# Side-chain swaps in a nanobody against a PemK-like protein

The target was a PemK-like protein from Parabacteroides.

Target sequence: MKVHQRDIIEVNYLFPDGTTKPHMAIVVSNDELQETEDFFYIAMISSKNYNPQYTYPLDNEMLTKPLSKKSYVICQLIGGYTERDVVKICSRIKSPAFQEVIEKIKQTIF

Starting nanobody, numbered sequentially rather than by an antibody scheme: EVQLVESGGGVVQPGGSLRLSCVASRIDFPKRRMAWYRQTPGNQRDWLATIYIAGDTLYADSVKGRFTVSRDNAKNTVYLQMNSLRPEDTALYYCRDSTYDYWGQGTLVTVSS

A model of the two together, with the target as the first chain:
Amino acid sequence: MKVHQRDIIEVNYLFPDGTTKPHMAIVVSNDELQETEDFFYIAMISSKNYNPQYTYPLDNEMLTKPLSKKSYVICQLIGGYTERDVVKICSRIKSPAFQEVIEKIKQTIF
Amino acid sequence: EVQLVESGGGVVQPGGSLRLSCVASRIDFPKRRMAWYRQTPGNQRDWLATIYIAGDTLYADSVKGRFTVSRDNAKNTVYLQMNSLRPEDTALYYCRDSTYDYWGQGTLVTVSS
């Protein structure tokens, strides 16, 4: 299943214990990466605000479809995935909010 | 402690205009996503407008074209310019720091002939 930058997806997420489970995530990489290398980067989304210093809170007005729970982009949890890992596309974040997600990732990691 | 203080509410006739202000204190205001909401008795707060850190704006369909949100980072202030007011715009208007979910106490707008 092809995805696009700013898509909020459910992906078969690889956890540190080696298990994989469906989990919410946001596609952060540009579309050209997926076209050329057949993978894309995500940041994890959680309903838990584990460390507010590194999270970006999501509000429903910034989404094309609302989420069922108050959710946060976990900006330190970046991972590479492929189209085979995608369970479904759930929503999409609007561009002004996405620019802030990218800035938060930049401040968190770099 | 964080404070958000709304002002500029009042009574206006239909078709009139008001400008609401929200002054923030004890926050890093230039780094906050700010929003306006309104509430009528017995109802949930309705989202109206958001202004992002870089100044991009987003509006609810019910107010698009009539309301304008803006910010002045030097004054720690977010504004809501309300034009072409209608009786259904009568409500208590709240400002919100959407980054950390802080709320003001509200300012009342009444639109009546």

All structures and effects on binding were computed, and none was tested experimentally.

## The CDR loops and the rim of the interface

Step 1 introduced P30G+Y100R, and the predicted verdict was an improved binder. Neither binder position, 30 in CDR1 or 100 in CDR3, held a steady contact with the target before or after, so the contacts did not explain the gain. Glycine frees a backbone that proline restrains, and arginine adds positive charge, but the two effects were not separated. Both swaps were carried forward in the incumbent, the best design so far.

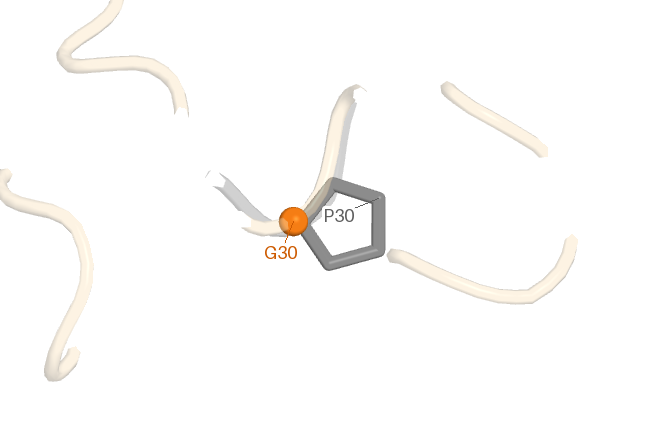
The binder's P30G swap, with no target residue near enough to draw; close-ups show old side chains in gray, new ones in orange and target residues in blue. Here and below, any dashes link polar atoms that lie close in one sampled model; some don't hold up in repeat predictions, and the text doesn't count them.

When I53S+L58D was introduced into the incumbent's CDR2 in step 2, predicted binding held steady. S53 kept the backbone hydrogen bond to target E100 and replaced isoleucine's packing with a further hydrogen bond. D58 traded leucine's contact with target E61 for a salt bridge to target K94, while the hydrogen bond to E61 passed from binder T50 to binder Y37. The new polar contacts may simply have offset the lost packing. The incumbent was retained.

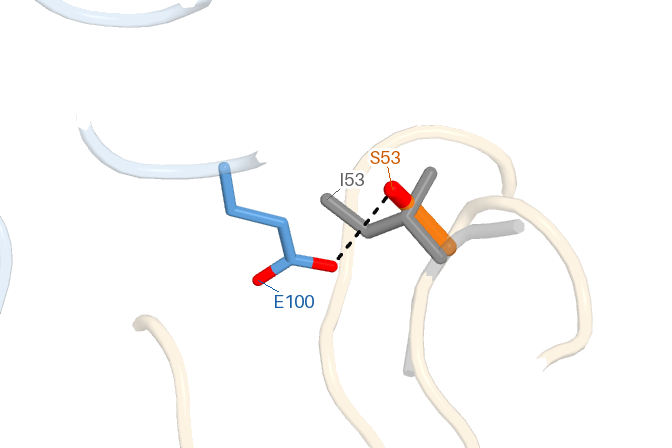
The binder's I53S swap beside target E100.

Relative to the incumbent, Y52R+T99I in step 3 made the modeled interaction far weaker, and no reliable bound arrangement emerged. Binder Y52 in CDR2 had rested against target P96, A97 and E100, a helical patch, while T99 in CDR3 had only grazed target P57. A flexible, charged arginine was plausibly a poor substitute for a ring lying on proline and alanine, although T99I could also have contributed. Neither swap was kept.

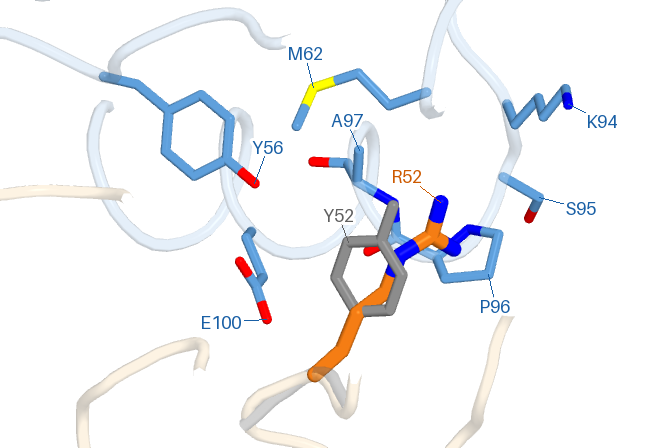
The binder's Y52R swap, overlaid on the incumbent's pose, near target M62, P96, A97 and E100.

For G30S in step 4, the prediction was an equivalent binder. Like glycine, serine at this CDR1 position formed no lasting contact with the target, which suggested that glycine's unusual flexibility was not essential there. G30 stayed in place.

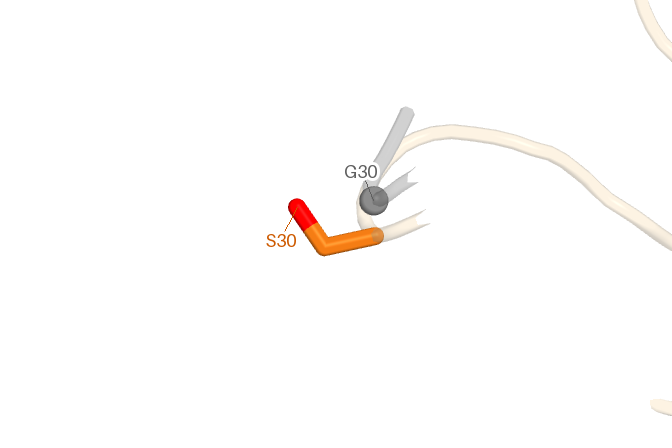
The binder's G30S swap, with no target residue close enough to be shown.

## CDR2 and the target's helical patch

With Y52K+D56N in step 5, predicted binding declined sharply, and the complex could not be modeled with confidence. Binder Y52 had covered target P96, A97 and E100, and binder D56 had also leaned on P96. Lysine might have been expected to pair with E100, but this second variant with a positive charge at 52 fared as poorly as the first. Loss of the ring was a likely cause, though D56N was not tested separately. The pair was discarded.

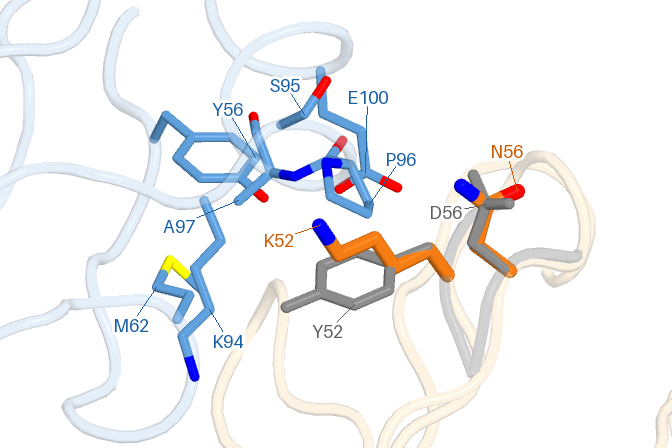
The binder's Y52K+D56N swaps, superimposed on the incumbent's pose, with target residues including K94, P96, A97 and E100.

Y52F, in step 6, made the computed interaction stronger than the incumbent's. Phenylalanine lay against target P96, A97 and E100 just as tyrosine had, and binder L58 picked up a contact with target K94. Because the swap removed only a hydroxyl, the ring appeared to be the useful part of the residue. The hydroxyl had no evident hydrogen-bond partner on the target and may have been costly to shield from water. F52 entered the incumbent.

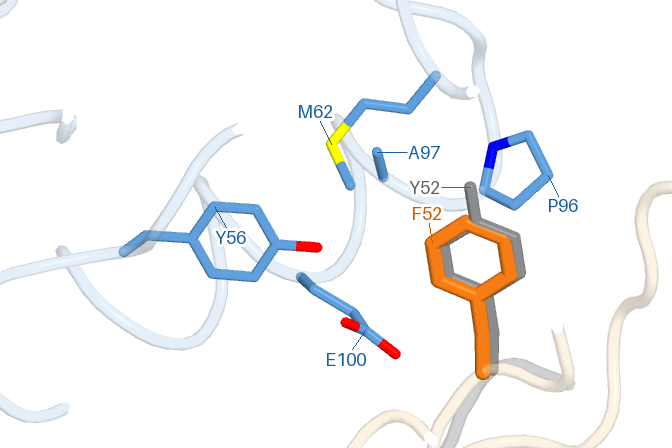
The binder's Y52F swap among target Y56, M62, P96, A97 and E100.

## CDR3 and the flanks of CDR2

Step 7 tested T99R, which was predicted to be a severely impaired binder. Threonine at this CDR3 position had made only glancing contact with target P57, yet with arginine no dependable pose was found. So slight a contact did not account for the size of the loss. The long, charged side chain may have crowded the interface or reshaped the loop. T99 was retained.

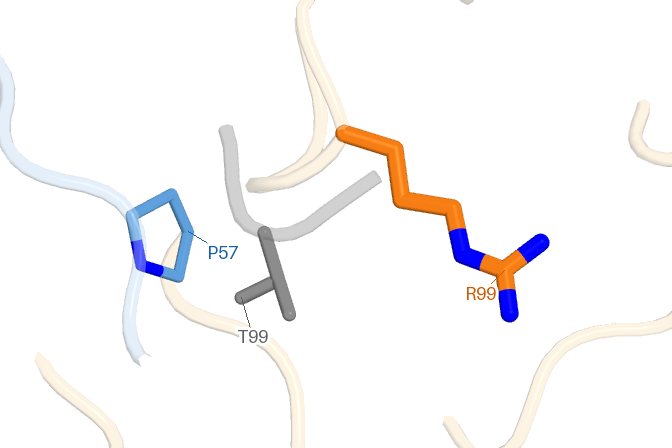
The binder's T99R swap, placed on the incumbent's pose, next to target P57.

On introducing L58F+R96Y in step 8, modeled binding fell steeply, leaving no trustworthy placement of the nanobody. Binder L58 had packed against target K94. Binder R96 in CDR3 had formed a salt bridge with target D59, while also sitting near the like charge of target K70. Tyrosine would remove that repulsion but forfeit the salt bridge, and phenylalanine would add bulk at 58. This step alone could not apportion the loss, and both swaps were dropped.

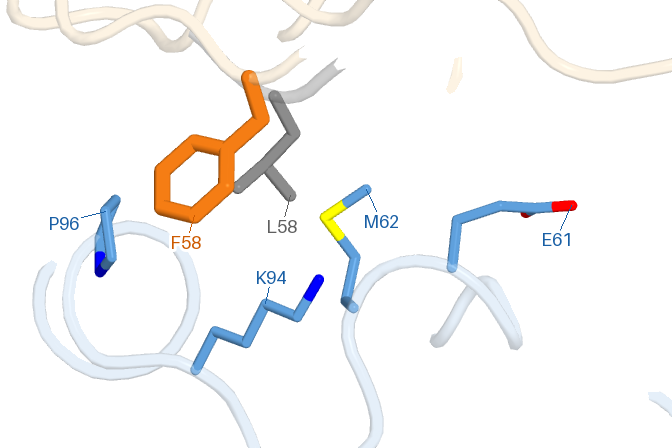
The binder's L58F swap, one of the pair, near target E61, M62, K94 and P96.

Relative to the incumbent, L58F alone in step 9 made the predicted interaction much weaker. This variant did adopt a pose, in which F58 kept the contact with target K94 and also reached target P96. Touching more of the target was therefore no guarantee of a better fit, and the rigid ring may have been too large for the space leucine occupied. Since L58F was enough to cause a large loss, step 8 said little about R96Y itself. L58 remained.

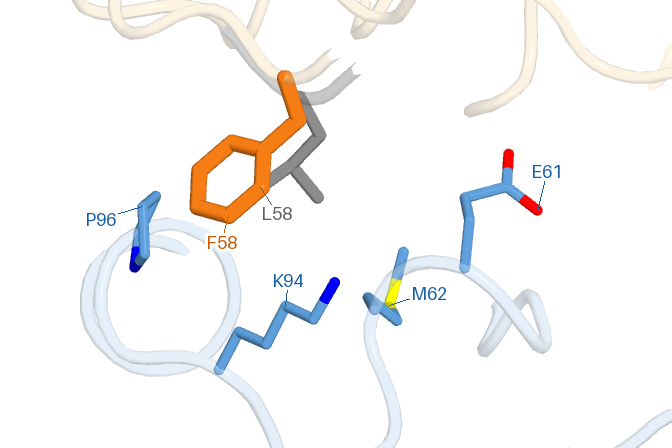
The binder's single L58F swap with target E61, M62, K94 and P96.

The K31N+I53M variant of step 10 was an improved binder by prediction. Position 31 in CDR1 had no persistent target contact as either lysine or asparagine. In CDR2, M53 preserved both the backbone hydrogen bond to target E100 and the packing against it. Unbranched, flexible methionine may have fitted the glutamate's side chain more comfortably, but the unchanged contacts gave no clear explanation, and neither swap could be credited alone. Both joined the incumbent.

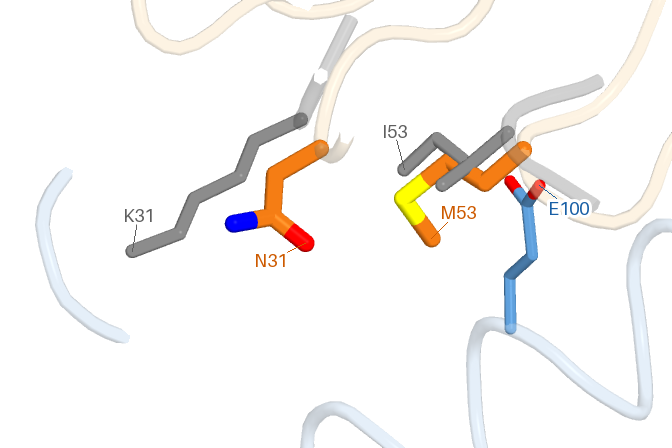
The binder's K31N+I53M swaps, shown with target E100.

When D56S was introduced in step 11, computed binding stayed about level. Binder S56 rested against target P96 as the aspartate had. Proline offers no charge for a carboxylate to pair with, which probably explained why a small neutral residue served equally well. The incumbent kept D56.

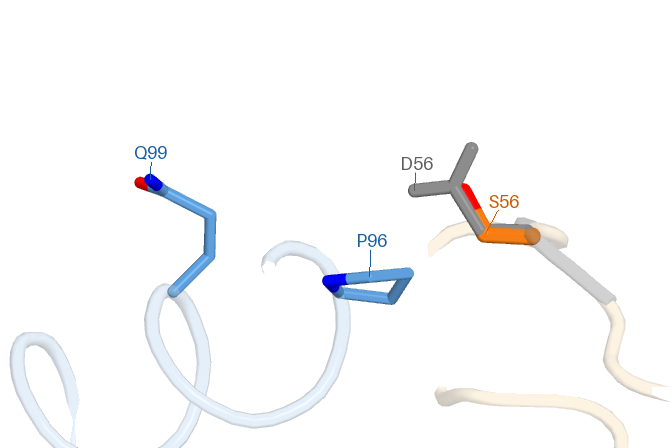
The binder's D56S swap near target P96 and Q99.

## The surface around target M62

F52I, in step 12, made the expected interaction far weaker than the incumbent's, and no convincing complex was obtained. In the incumbent, binder F52 now lay against target M62 as well as P96, A97 and E100. This single swap showed that hydrophobic character was not sufficient in the model. Isoleucine is shorter and branches next to the backbone, so it probably could not span the patch as a flat ring did. F52 was kept.

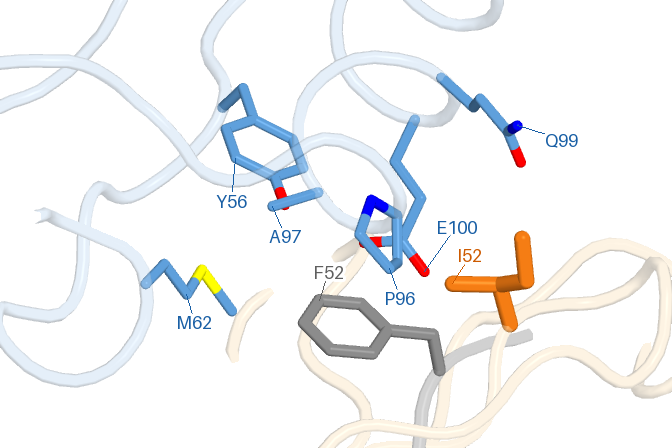
The binder's F52I swap facing target Y56, M62, P96, A97 and E100.

For F52N+D56H in step 13, the predicted verdict was a heavily impaired binder. The bound arrangement became uncertain, so no replacement could be identified for the packing of binder F52 on the M62 and P96 patch, or of binder D56 on target P96. Small, polar asparagine seemed ill suited to this largely nonpolar surface, in line with the other variants lacking the ring. Histidine's share of the loss was unknown. The incumbent stood.

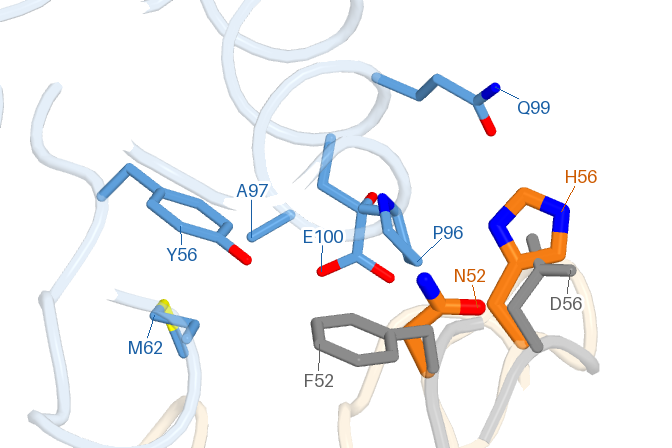
The binder's F52N+D56H swaps, laid over the incumbent's pose, with target residues including M62, P96, A97 and E100.

Once R33H was introduced in step 14, predicted binding dropped greatly, and the nanobody had no well-defined position on the target. Binder R33 in CDR1 had hydrogen-bonded to target Y56 and the backbone of P57, formed a salt bridge with D59 and packed against M62. Arginine combines reach, positive charge and several hydrogen-bond donors. Histidine, shorter and mostly neutral, was unlikely to sustain that network. R33 was retained.

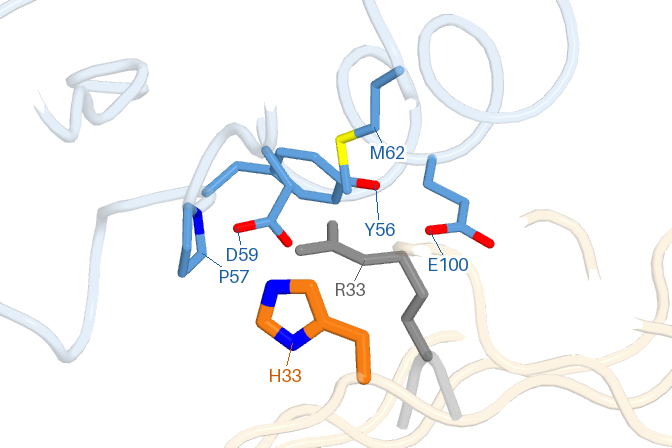
The binder's R33H swap amid target Y56, P57, D59, M62 and E100.

Compared with the incumbent, F52Y+L58E in step 15 made the modeled interaction weaker. Binder Y52 still covered target P96, A97 and E100 but lacked the contact with M62. Binder E58 exchanged leucine's packing on target E61 and K94 for a salt bridge to K94, and binder T50 gained packing against E61. The decline agreed with the preference for phenylalanine in step 6, so it could not be assigned to the glutamate, but the salt bridge evidently did not compensate. Neither swap was adopted.

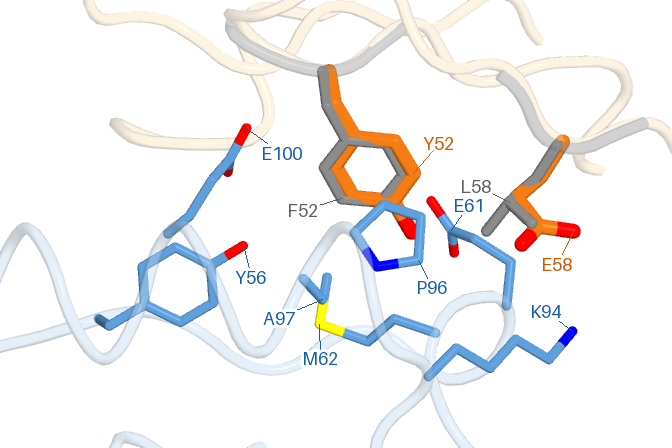
The binder's F52Y+L58E swaps with target residues including E61, M62, K94, P96 and E100.

Step 16 combined F52M+L58M, giving a binder predicted to be impaired. Binder M52 held on to target P96, A97 and E100 but lost M62, while binder M58 kept target E61 and shifted from K94 to M62. The loss was milder than with isoleucine at 52, perhaps because methionine's longer chain could cover part of the ring's footprint, though the two swaps were not separated. The incumbent was unchanged.

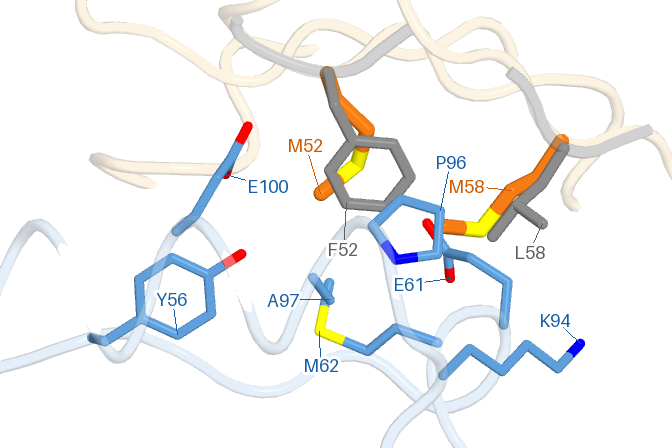
The binder's F52M+L58M swaps around target E61, M62, K94, P96 and E100.

## CDR3 beside target P57

With T99A in step 17, computed binding declined. Binder A99 brushed target P57 as lightly as threonine had, so the contacts offered no explanation. Since both a smaller and a much larger residue did worse, threonine may have helped maintain the shape of CDR3. The swap was not kept.

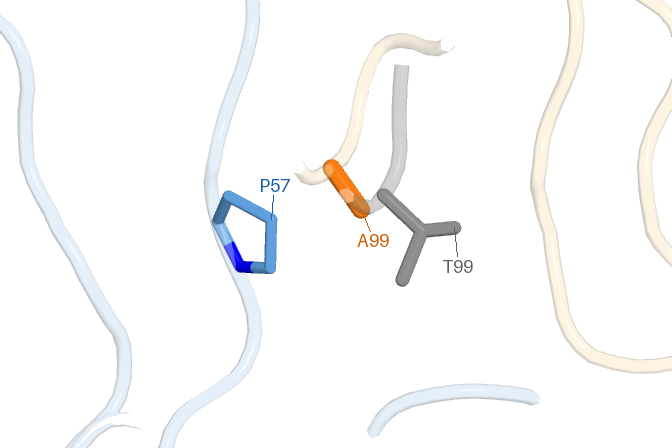
The binder's T99A swap beside target P57.

## The interface as a whole

The best design carried P30G+K31N+Y52F+I53M+Y100R. It was predicted to bind far better than the starting nanobody, and its interface was modeled with confidence.

Final sequence: EVQLVESGGGVVQPGGSLRLSCVASRIDFGNRRMAWYRQTPGNQRDWLATIFMAGDTLYADSVKGRFTVSRDNAKNTVYLQMNSLRPEDTALYYCRDSTRDYWGQGTLVTVSS

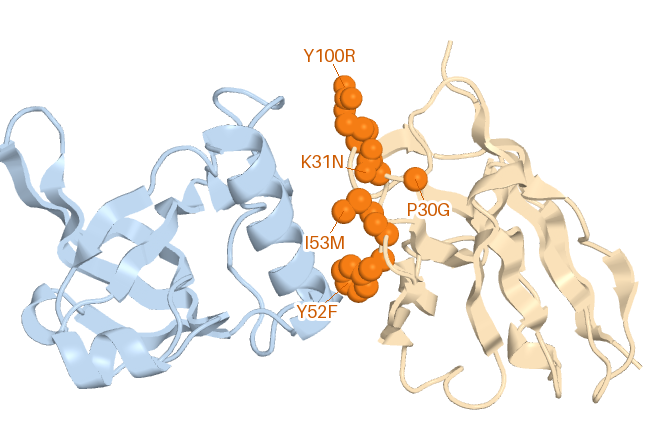
The final complex, with the target in pale blue, the binder in pale orange and the side chains that differ from the start as orange spheres.

The predictions favored an interface built on binder positions 33 and 52. Position 33 called for arginine's reach and charge to engage target Y56, P57, D59 and M62. Position 52 called for an aromatic ring, preferably phenylalanine, across target M62, P96, A97 and E100. Around these, the models favored leucine at 58 against target E61 and K94, and threonine at 99. Methionine at 53, with its backbone bonded to target E100, was favored in combination with N31, while 56 accepted either aspartate or serine beside target P96. Binder W47 and T50 also contacted target E61, and binder R96 paired with target D59, but their individual importance was not established.

The changes to avoid, on these predictions, were removing the ring at 52, shortening R33 to histidine, enlarging L58 to phenylalanine, and replacing T99 with arginine or alanine. Neither variant that gained a salt bridge to target K94 surpassed the incumbent, so the models favored preserving close packing around the existing arginine network over adding that charge pair.